Side-chain edits in a minibinder against a Chloroflexota histidine kinase

The target is a histidine kinase from Chloroflexota, and the sequence used here may represent just one of its domains. The site is a helical surface of mixed acidic and nonpolar side chains, together with a neighbouring loop.

Target sequence: MTEVQEASVLVVEDNMDNMFVVVELLHHEVGVYFVDSTVTGYELFKMLDNKPNLTPHLILLDIQIPGEDGYTVLKRIRQHPRLTTTRVVAITANVMPQDVERATQAGFDGFIGKPINFERFPEQIKRILQGEAIWEAQ

Starting minibinder, 89 residues: SPVIRAFKELARNLKHIAQGILRIEDLYLIMTLLMLMRSMLKRQIAKNPNPKLEEFLEAVKRIIEAGEKGDKEKLKREVKEIIERIEGL

In silico complex, binder last:
């Protein structure tokens, strides 16, 4: 269980407008103080190397980043020694039942459908930080 | 002030998104940022009543209404106007 004001959340999103919106929602509507952001899974691992004390409680991973397989990124996250207790939630526009099943079997802790809903997002994040799995297509 | 800086940063991002031809995903981002601005204004006014912030809140509410009605041109015009007002602070 992680309190919002103590939580460390890391956002992986290659679209800078999407990233800004997610980060601002985390700060202002959820109340997360410690938010880091990066643009790809490759850059995520460079950030972890450059910030040895960065141990996020939650990674919001956009799995639709062009040129990058979000499921491969998840596997690498699961192998990282500092991320063993980190929850990883997929963000995706692909919310068909098959996509949900694939994400579950791959070991995501949940997913949130795009476009992100202003009214629901804060409660989705708070429930994730309390240990719930969120599987909300819409 | 910290709240003015926050609004100026939101305005910069609104300006960036609104510069081109608005796609459906751009509309969702703009609406989300406006709803965030509305929420932040309501909280700030509740703590410290401020006629200027109340005026901004009413302007933001009108823009959100335009976007909810699907009027892209009114939305783009109204967003530009609120950006200019925030930049003038």
């Amino acid at each position: 269980m992680t309190e919002v004001q103590e939580a460390s959340v890391l956002v992986v999103e290659d679209n800078m407008d999407n990233m800004f919106v997610v980060v601002e929602l985390l700060h202002h509507e959820v109340g997360v103080y410690f938010v880091d952001s990066t643009v790809t899974g490759y850059e995520l691992f460079k950030m972890l190397d450059n910030k040895p004390n960065l141990t996020p409680h939650l990674i919001l991973l956009d799995i639709q980043i062009p040129g990058e397989d979000g499921y491969t990124v998840l596997k690498r996250i699961r192998q990282h020694p500092r991320l063993t207790t980190t929850r990883v939630v997929a963000i995706t526009a692909n919310v068909m039942p098959q996509d949900v099943e694939r994400a579950t079997q791959a070991g995501f802790d949940g997913f949130i459908g795009k476009p992100i809903n202003f009214e629901r997002f804060p409660e989705q994040i708070k429930r994730i930080l309390q240990g719930e799995a969120i599987w909300e297509a819409q | 002030s910290p709240v003015i800086r926050a609004f100026k940063e939101l305005a910069r991002n609104l300006k960036h998104i609104a510069q081109g031809i608005l796609r459906i995903e751009d509309l969702y981002l703009i609406m989300t940022l406006l709803m965030l601005m509305r929420s932040m204004l309501k909280r700030q006014i509740a703590k410290n009543p401020n006629p200027k912030l109340e005026e901004f809140l009413e302007a933001v509410k009108r823009i959100i209404e335009a976007g909810e009605k699907g009027d892209k041109e009114k939305l783009k015009r109204e967003v530009k106007e609120i950006i200019e007002r925030i930049e003038g602070l």

The target's helices contribute D17, N18, F20, V21, E24, L25, H28 and E29, and its loop contributes P115 through F118. In the starting design, binder helix 1 lies against target D17 and F20, while helix 2 spans the helical surface and reaches the loop. All structures and binding outcomes here are computational predictions, and none has been measured. Each trial makes one edit to the parent, the best design so far, and is judged against it.

The first trial, L10I in helix 1, is predicted to stabilize the complex. Leucine and isoleucine both rest against target F20, so the contacts do not explain the gain, although moving the branch point may subtly improve the fit. This variant becomes the parent.

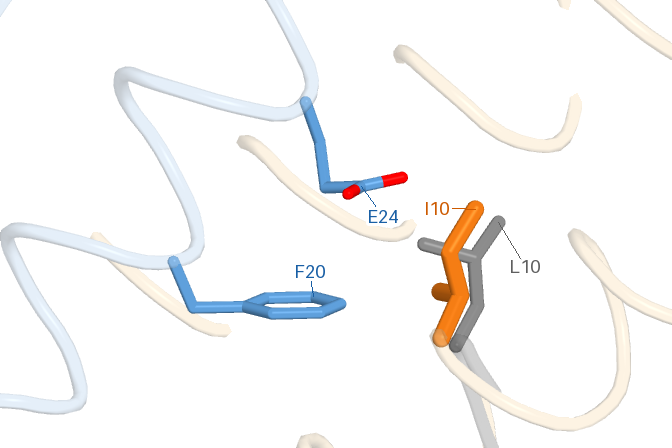
Binder edit L10I, with the old side chain in gray, the new one in orange and target F20 and E24 in blue. The close-ups each come from a single predicted structure, whose polar contacts are dashed; the text goes by what most predictions agree on, which may be fewer bonds.

In helix 2, L29E is predicted to diminish binding sharply. The leucine lies against target D17 and V21, whereas the glutamate variant cannot be placed reliably on the target. A negative charge is probably ill suited to a spot between an aspartate and a nonpolar valine, and L29 stays.

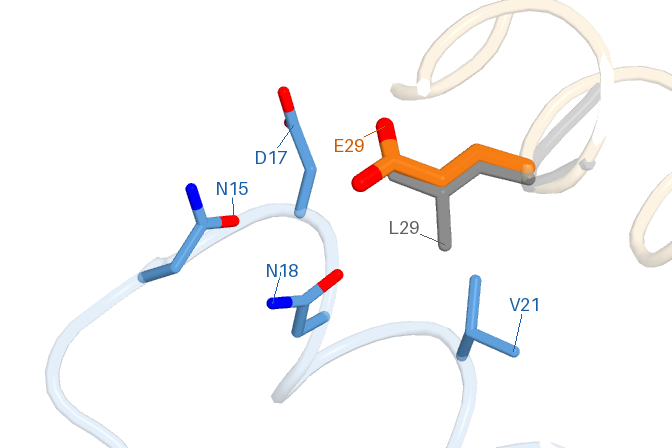
L29E overlaid on the parent's pose, with target N15, D17, N18 and V21.

T32V, also in helix 2, leaves predicted binding about the same and is not kept. Threonine touches target V21, L25 and F118. The similarly shaped valine retains V21 and L25, while binder N13 gains a hydrogen bond to target D17. The threonine hydroxyl thus appears dispensable.

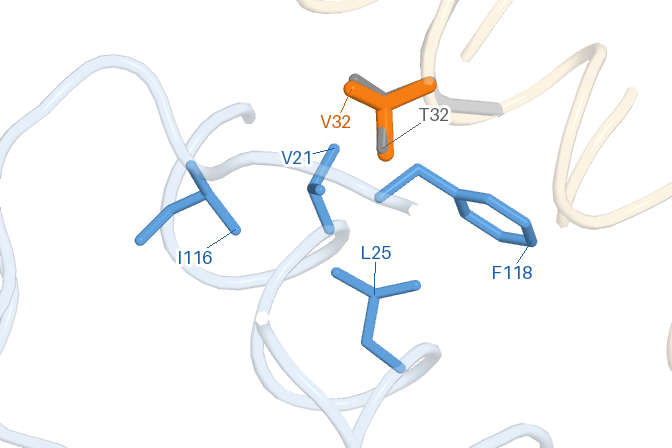
T32V among target V21, L25, I116 and F118.

Predicted stability hardly changes with Y28V. Valine meets target P115 from this helix 2 position just as tyrosine does, suggesting that a small nonpolar group is enough to cover the proline. The parent is retained.

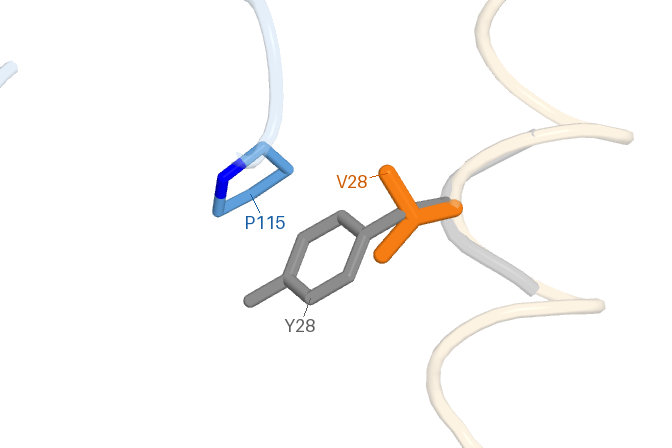
Y28V beside target P115.

Y28L likewise has no clear effect on predicted binding and is set aside. Leucine preserves the contact with target P115, although binder T32 loses touch with target F118. Together, these two edits suggest that the aromatic ring is optional.

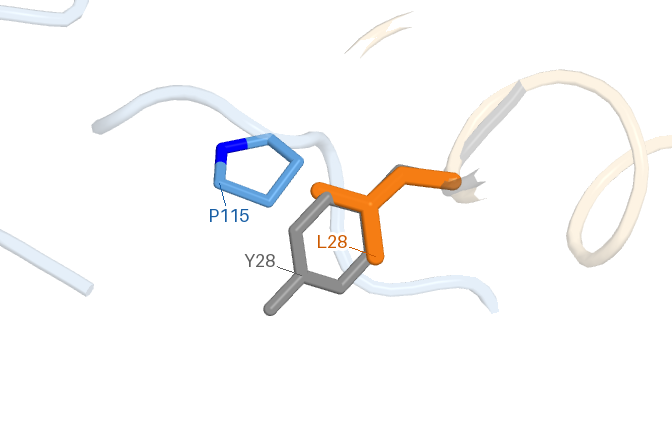
Y28L beside target P115.

Farther along helix 2, M40H is predicted to destabilize the complex greatly. Both side chains contact target H28, but binder R43 loses its hydrogen bond to the H28 backbone, and binder T32 separates from target F118. A new salt bridge between binder R38 and target E119 does not compensate. The rigid, more polar ring may shift the helix where flexible methionine can adapt, and M40 remains.

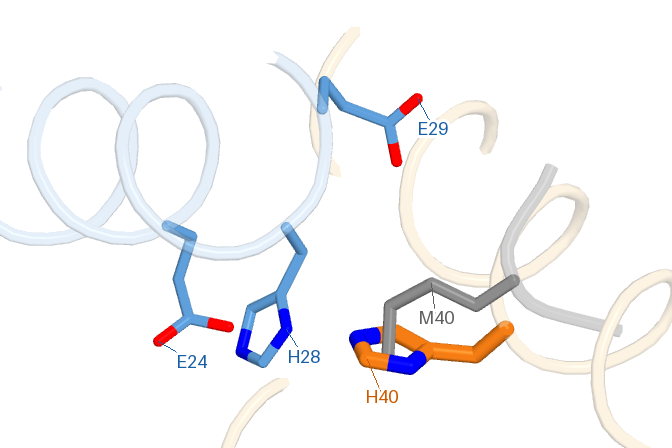
M40H near target E24, H28 and E29.

The helix 2 edit M35A is predicted to be roughly neutral. Alanine still reaches target F118, so the rest of the methionine side chain seems to add little. The edit is not carried forward.

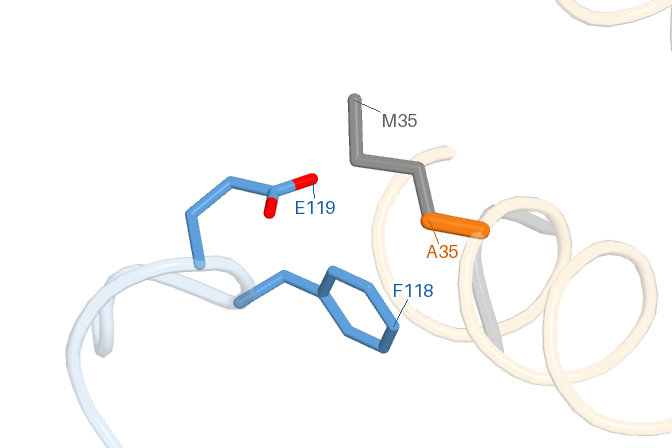
M35A with target F118 and E119.

A large drop in predicted binding follows I17Y in helix 1. Tyrosine keeps the isoleucine's contact with target D17 and adds a hydrogen bond to it. However, binder I10, L29 and T32 lose their respective contacts with target F20, V21 and L25. The bulky ring plausibly costs more in nonpolar packing than its hydrogen bond returns, and the parent stands.

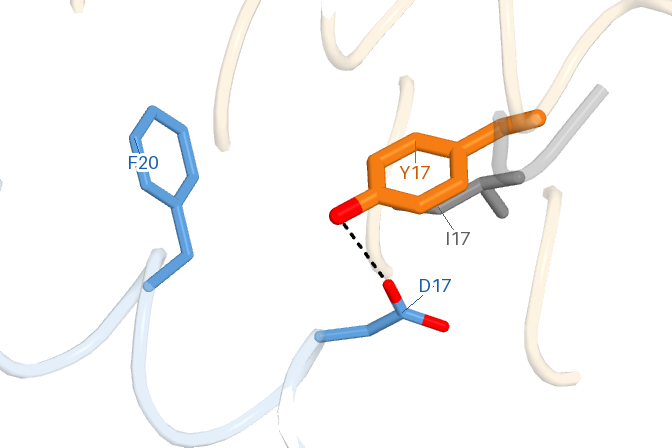
I17Y near target D17 and F20.

L36Y is predicted to destabilize the complex severely and is discarded. In the parent, this helix 2 leucine sits among target E24, E29 and F118, but with tyrosine no dependable binding arrangement emerges. The space between the target's helix and loop may be too tight for the ring.

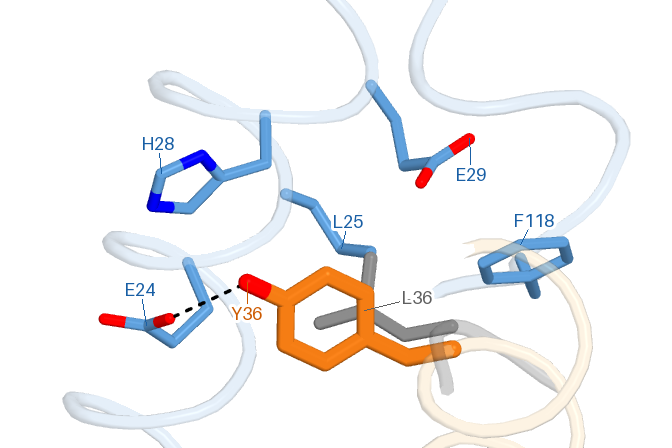
L36Y among target E24, L25, H28, E29 and F118.

One helical turn onward, S39M is predicted to diminish binding greatly. Serine forms a hydrogen bond with target E29, and the methionine variant's position on the target is uncertain. Methionine cannot donate that bond and may also crowd the site. Serine is retained.

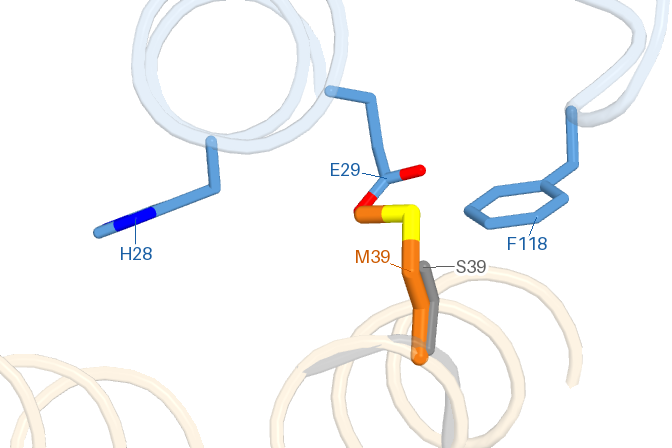
S39M overlaid on the parent's pose, with target H28, E29 and F118.

S39G is also predicted to diminish binding, though less severely, and is dropped. Glycine only grazes target E29, with no hydrogen bond. Elsewhere, binder L36 gains contact with target L25 and binder T32 loses target F118. Both edits at this position point to a useful serine hydroxyl, although glycine may also loosen the helix.

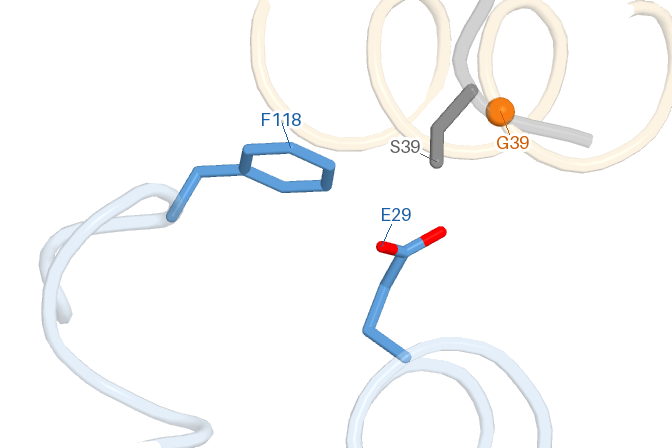
S39G near target E29 and F118.

With L33Y, the complex is predicted to be strongly destabilized. The helix 2 leucine covers the nonpolar pair of target F20 and V21, while the variant has no trustworthy modelled interface. Tyrosine's bulk or its polar tip could be responsible, and the parent is unchanged.

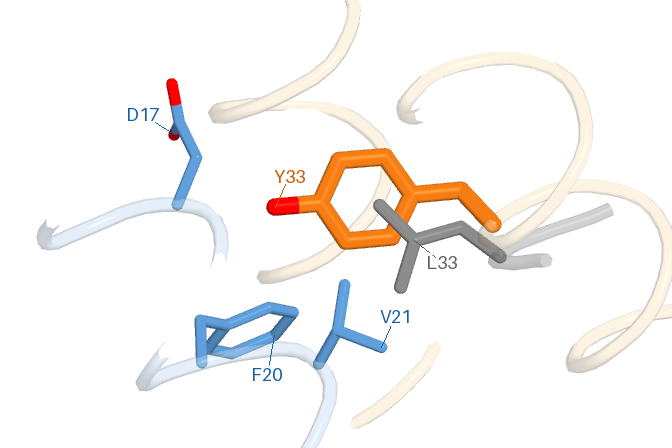
L33Y with target D17, F20 and V21.

L33Q, too, is predicted to diminish binding steeply and is not adopted. The leucine's packing against target F20 and V21 again gives way to an uncertain placement. Glutamine is closer to leucine in size, so bulk alone is unlikely to explain both results, and this patch probably prefers a fully nonpolar partner.

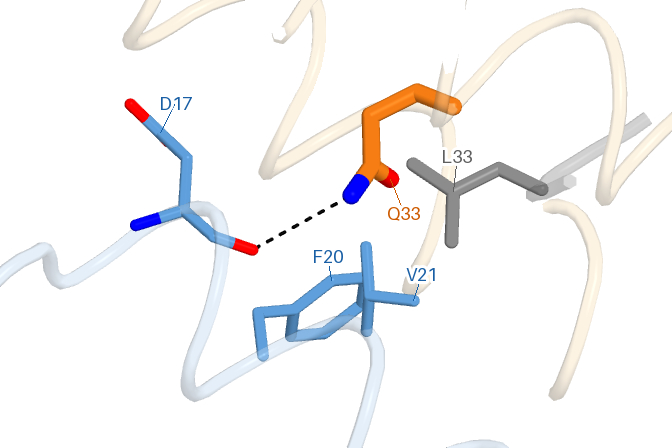
L33Q with target D17, F20 and V21.

Back in helix 1, I17R is predicted to destabilize the complex greatly. Arginine touches target D17 as isoleucine does and adds a salt bridge, but binder T32 loses target L25. That same loss accompanies tyrosine here, suggesting that larger residues disturb the seating of helix 2 despite their local polar gains. I17 stays.

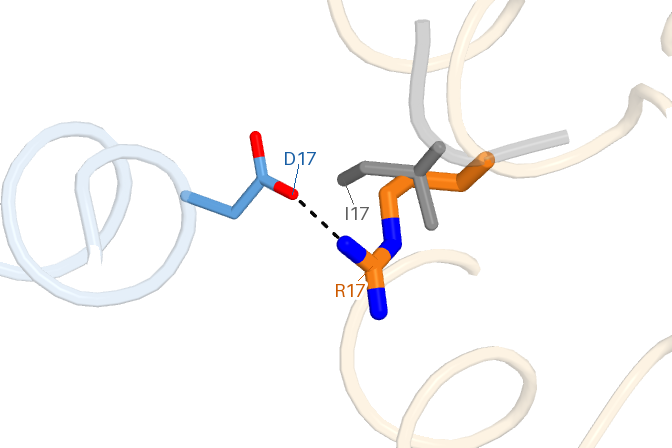
I17R beside target D17.

M35K makes little difference to predicted binding and is not kept. Lysine maintains the methionine's contact with target F118 and forms a salt bridge with target E119. The cost of drawing water away from the charges may cancel the benefit of pairing them.

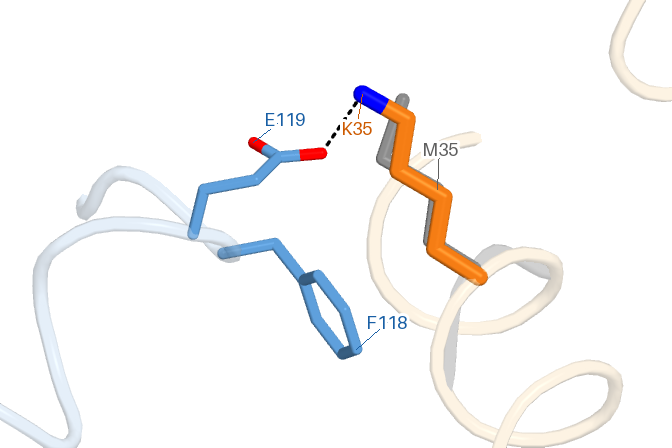
M35K with target F118 and E119.

T32Y is predicted to diminish binding by a wide margin. Tyrosine keeps target V21 and F118, loses L25, and reaches I116, where it also hydrogen bonds to the backbone. Meanwhile, binder L36 parts from target F118. Since valine is tolerated here, excess size is the likely problem, and threonine remains.

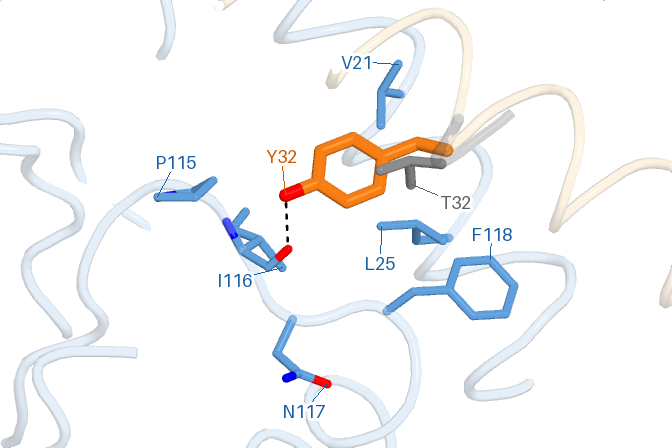
T32Y with target V21, L25 and P115 through F118.

I24M, in the binder loop between helices 1 and 2, is predicted to boost binding. Isoleucine makes no consistent contact with the target, whereas methionine lies against target D17 and F20. Helix 1 also changes partners. Binder N13 moves from target F20 to H28, and binder H16 gains packing against target F20 and a hydrogen bond to target E24. Binder I10 loses target F20, and binder I17 loses target D17. The gain may come from the longer, flexible side chain reaching the aromatic ring, from the resettled helix, or from both. This variant becomes the parent, carrying L10I with it.

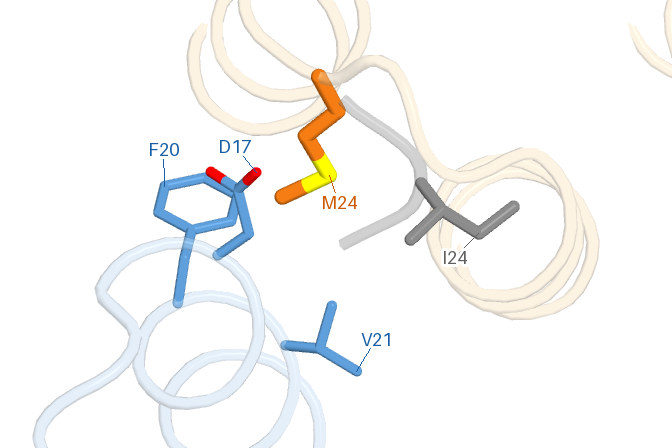
I24M with target D17, F20 and V21, the earlier binder overlaid on the new pose.

Against this parent, R23M leaves predicted stability essentially unchanged. The arginine at the end of helix 1 only brushes target F20, and methionine finds no lasting contact, as might be expected of a peripheral position. R23 is retained.

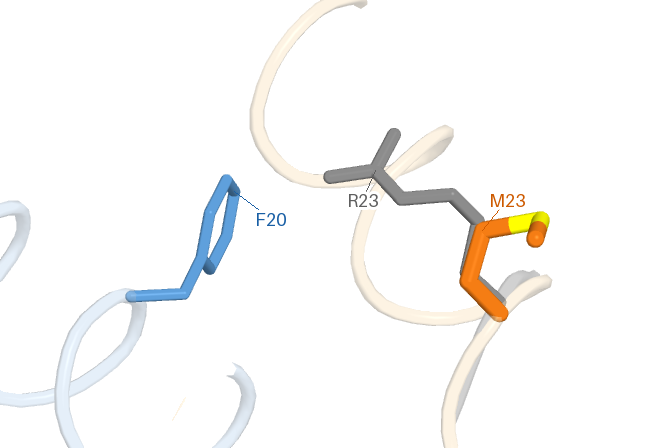
R23M near target F20.

L36I is predicted neither to boost nor to diminish binding appreciably, so the parent stands. Leucine now contacts target E24, L25, H28, E29 and F118. Isoleucine keeps all but E29, and binder L33 gains contact with target E24. An aliphatic residue of equal size apparently fits where tyrosine does not.

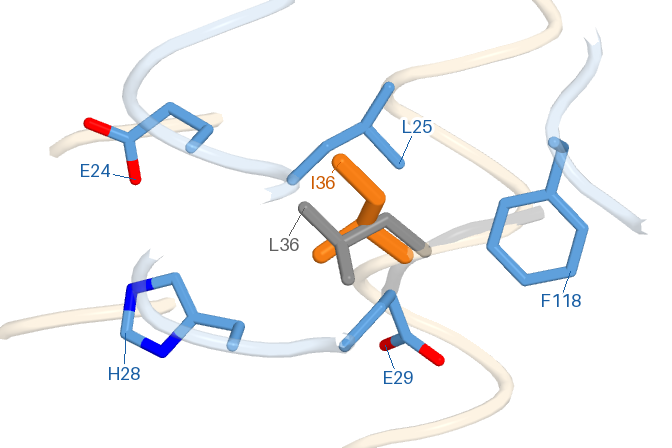
L36I among target E24, L25, H28, E29 and F118.

The best design overall combines L10I and I24M, has a confidently modelled interface, and is predicted to bind far better than the starting design.

Final sequence: SPVIRAFKEIARNLKHIAQGILRMEDLYLIMTLLMLMRSMLKRQIAKNPNPKLEEFLEAVKRIIEAGEKGDKEKLKREVKEIIERIEGL

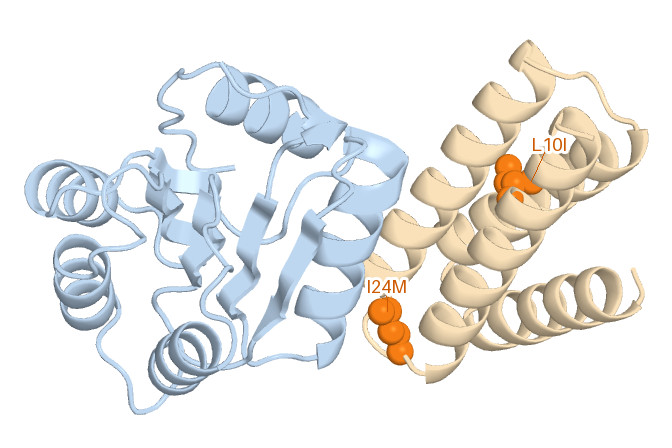
The whole final complex, with the target in pale blue, the binder in pale orange and the side chains from L10I and I24M as orange spheres.

For this target, the predictions favor a helix that presents compact, mostly nonpolar side chains. Binder L29 and L33 cover the patch around target F20 and V21, while positions 32 and 36 bridge target L25 and F118. Threonine or valine suits position 32, and leucine or isoleucine suits position 36. Farther along, binder M40 rests on target H28, binder S39 donates a hydrogen bond to target E29, and binder R43, itself untested, engages both target residues. Binder positions 28, 35 and 23 tolerate the replacements tried.

Outside helix 2, the predictions favor methionine at binder position 24, reaching target D17 and F20, and isoleucine at positions 17 and 10, although the benefit of I10 is seen before it loses its target contact. They disfavor tyrosine at binder positions 17, 32, 33 and 36, arginine at 17, glutamate at 29, glutamine at 33, histidine at 40 and loss of the serine at 39. Above all, they favor preserving close nonpolar packing over adding a hydrogen bond or salt bridge that disturbs it.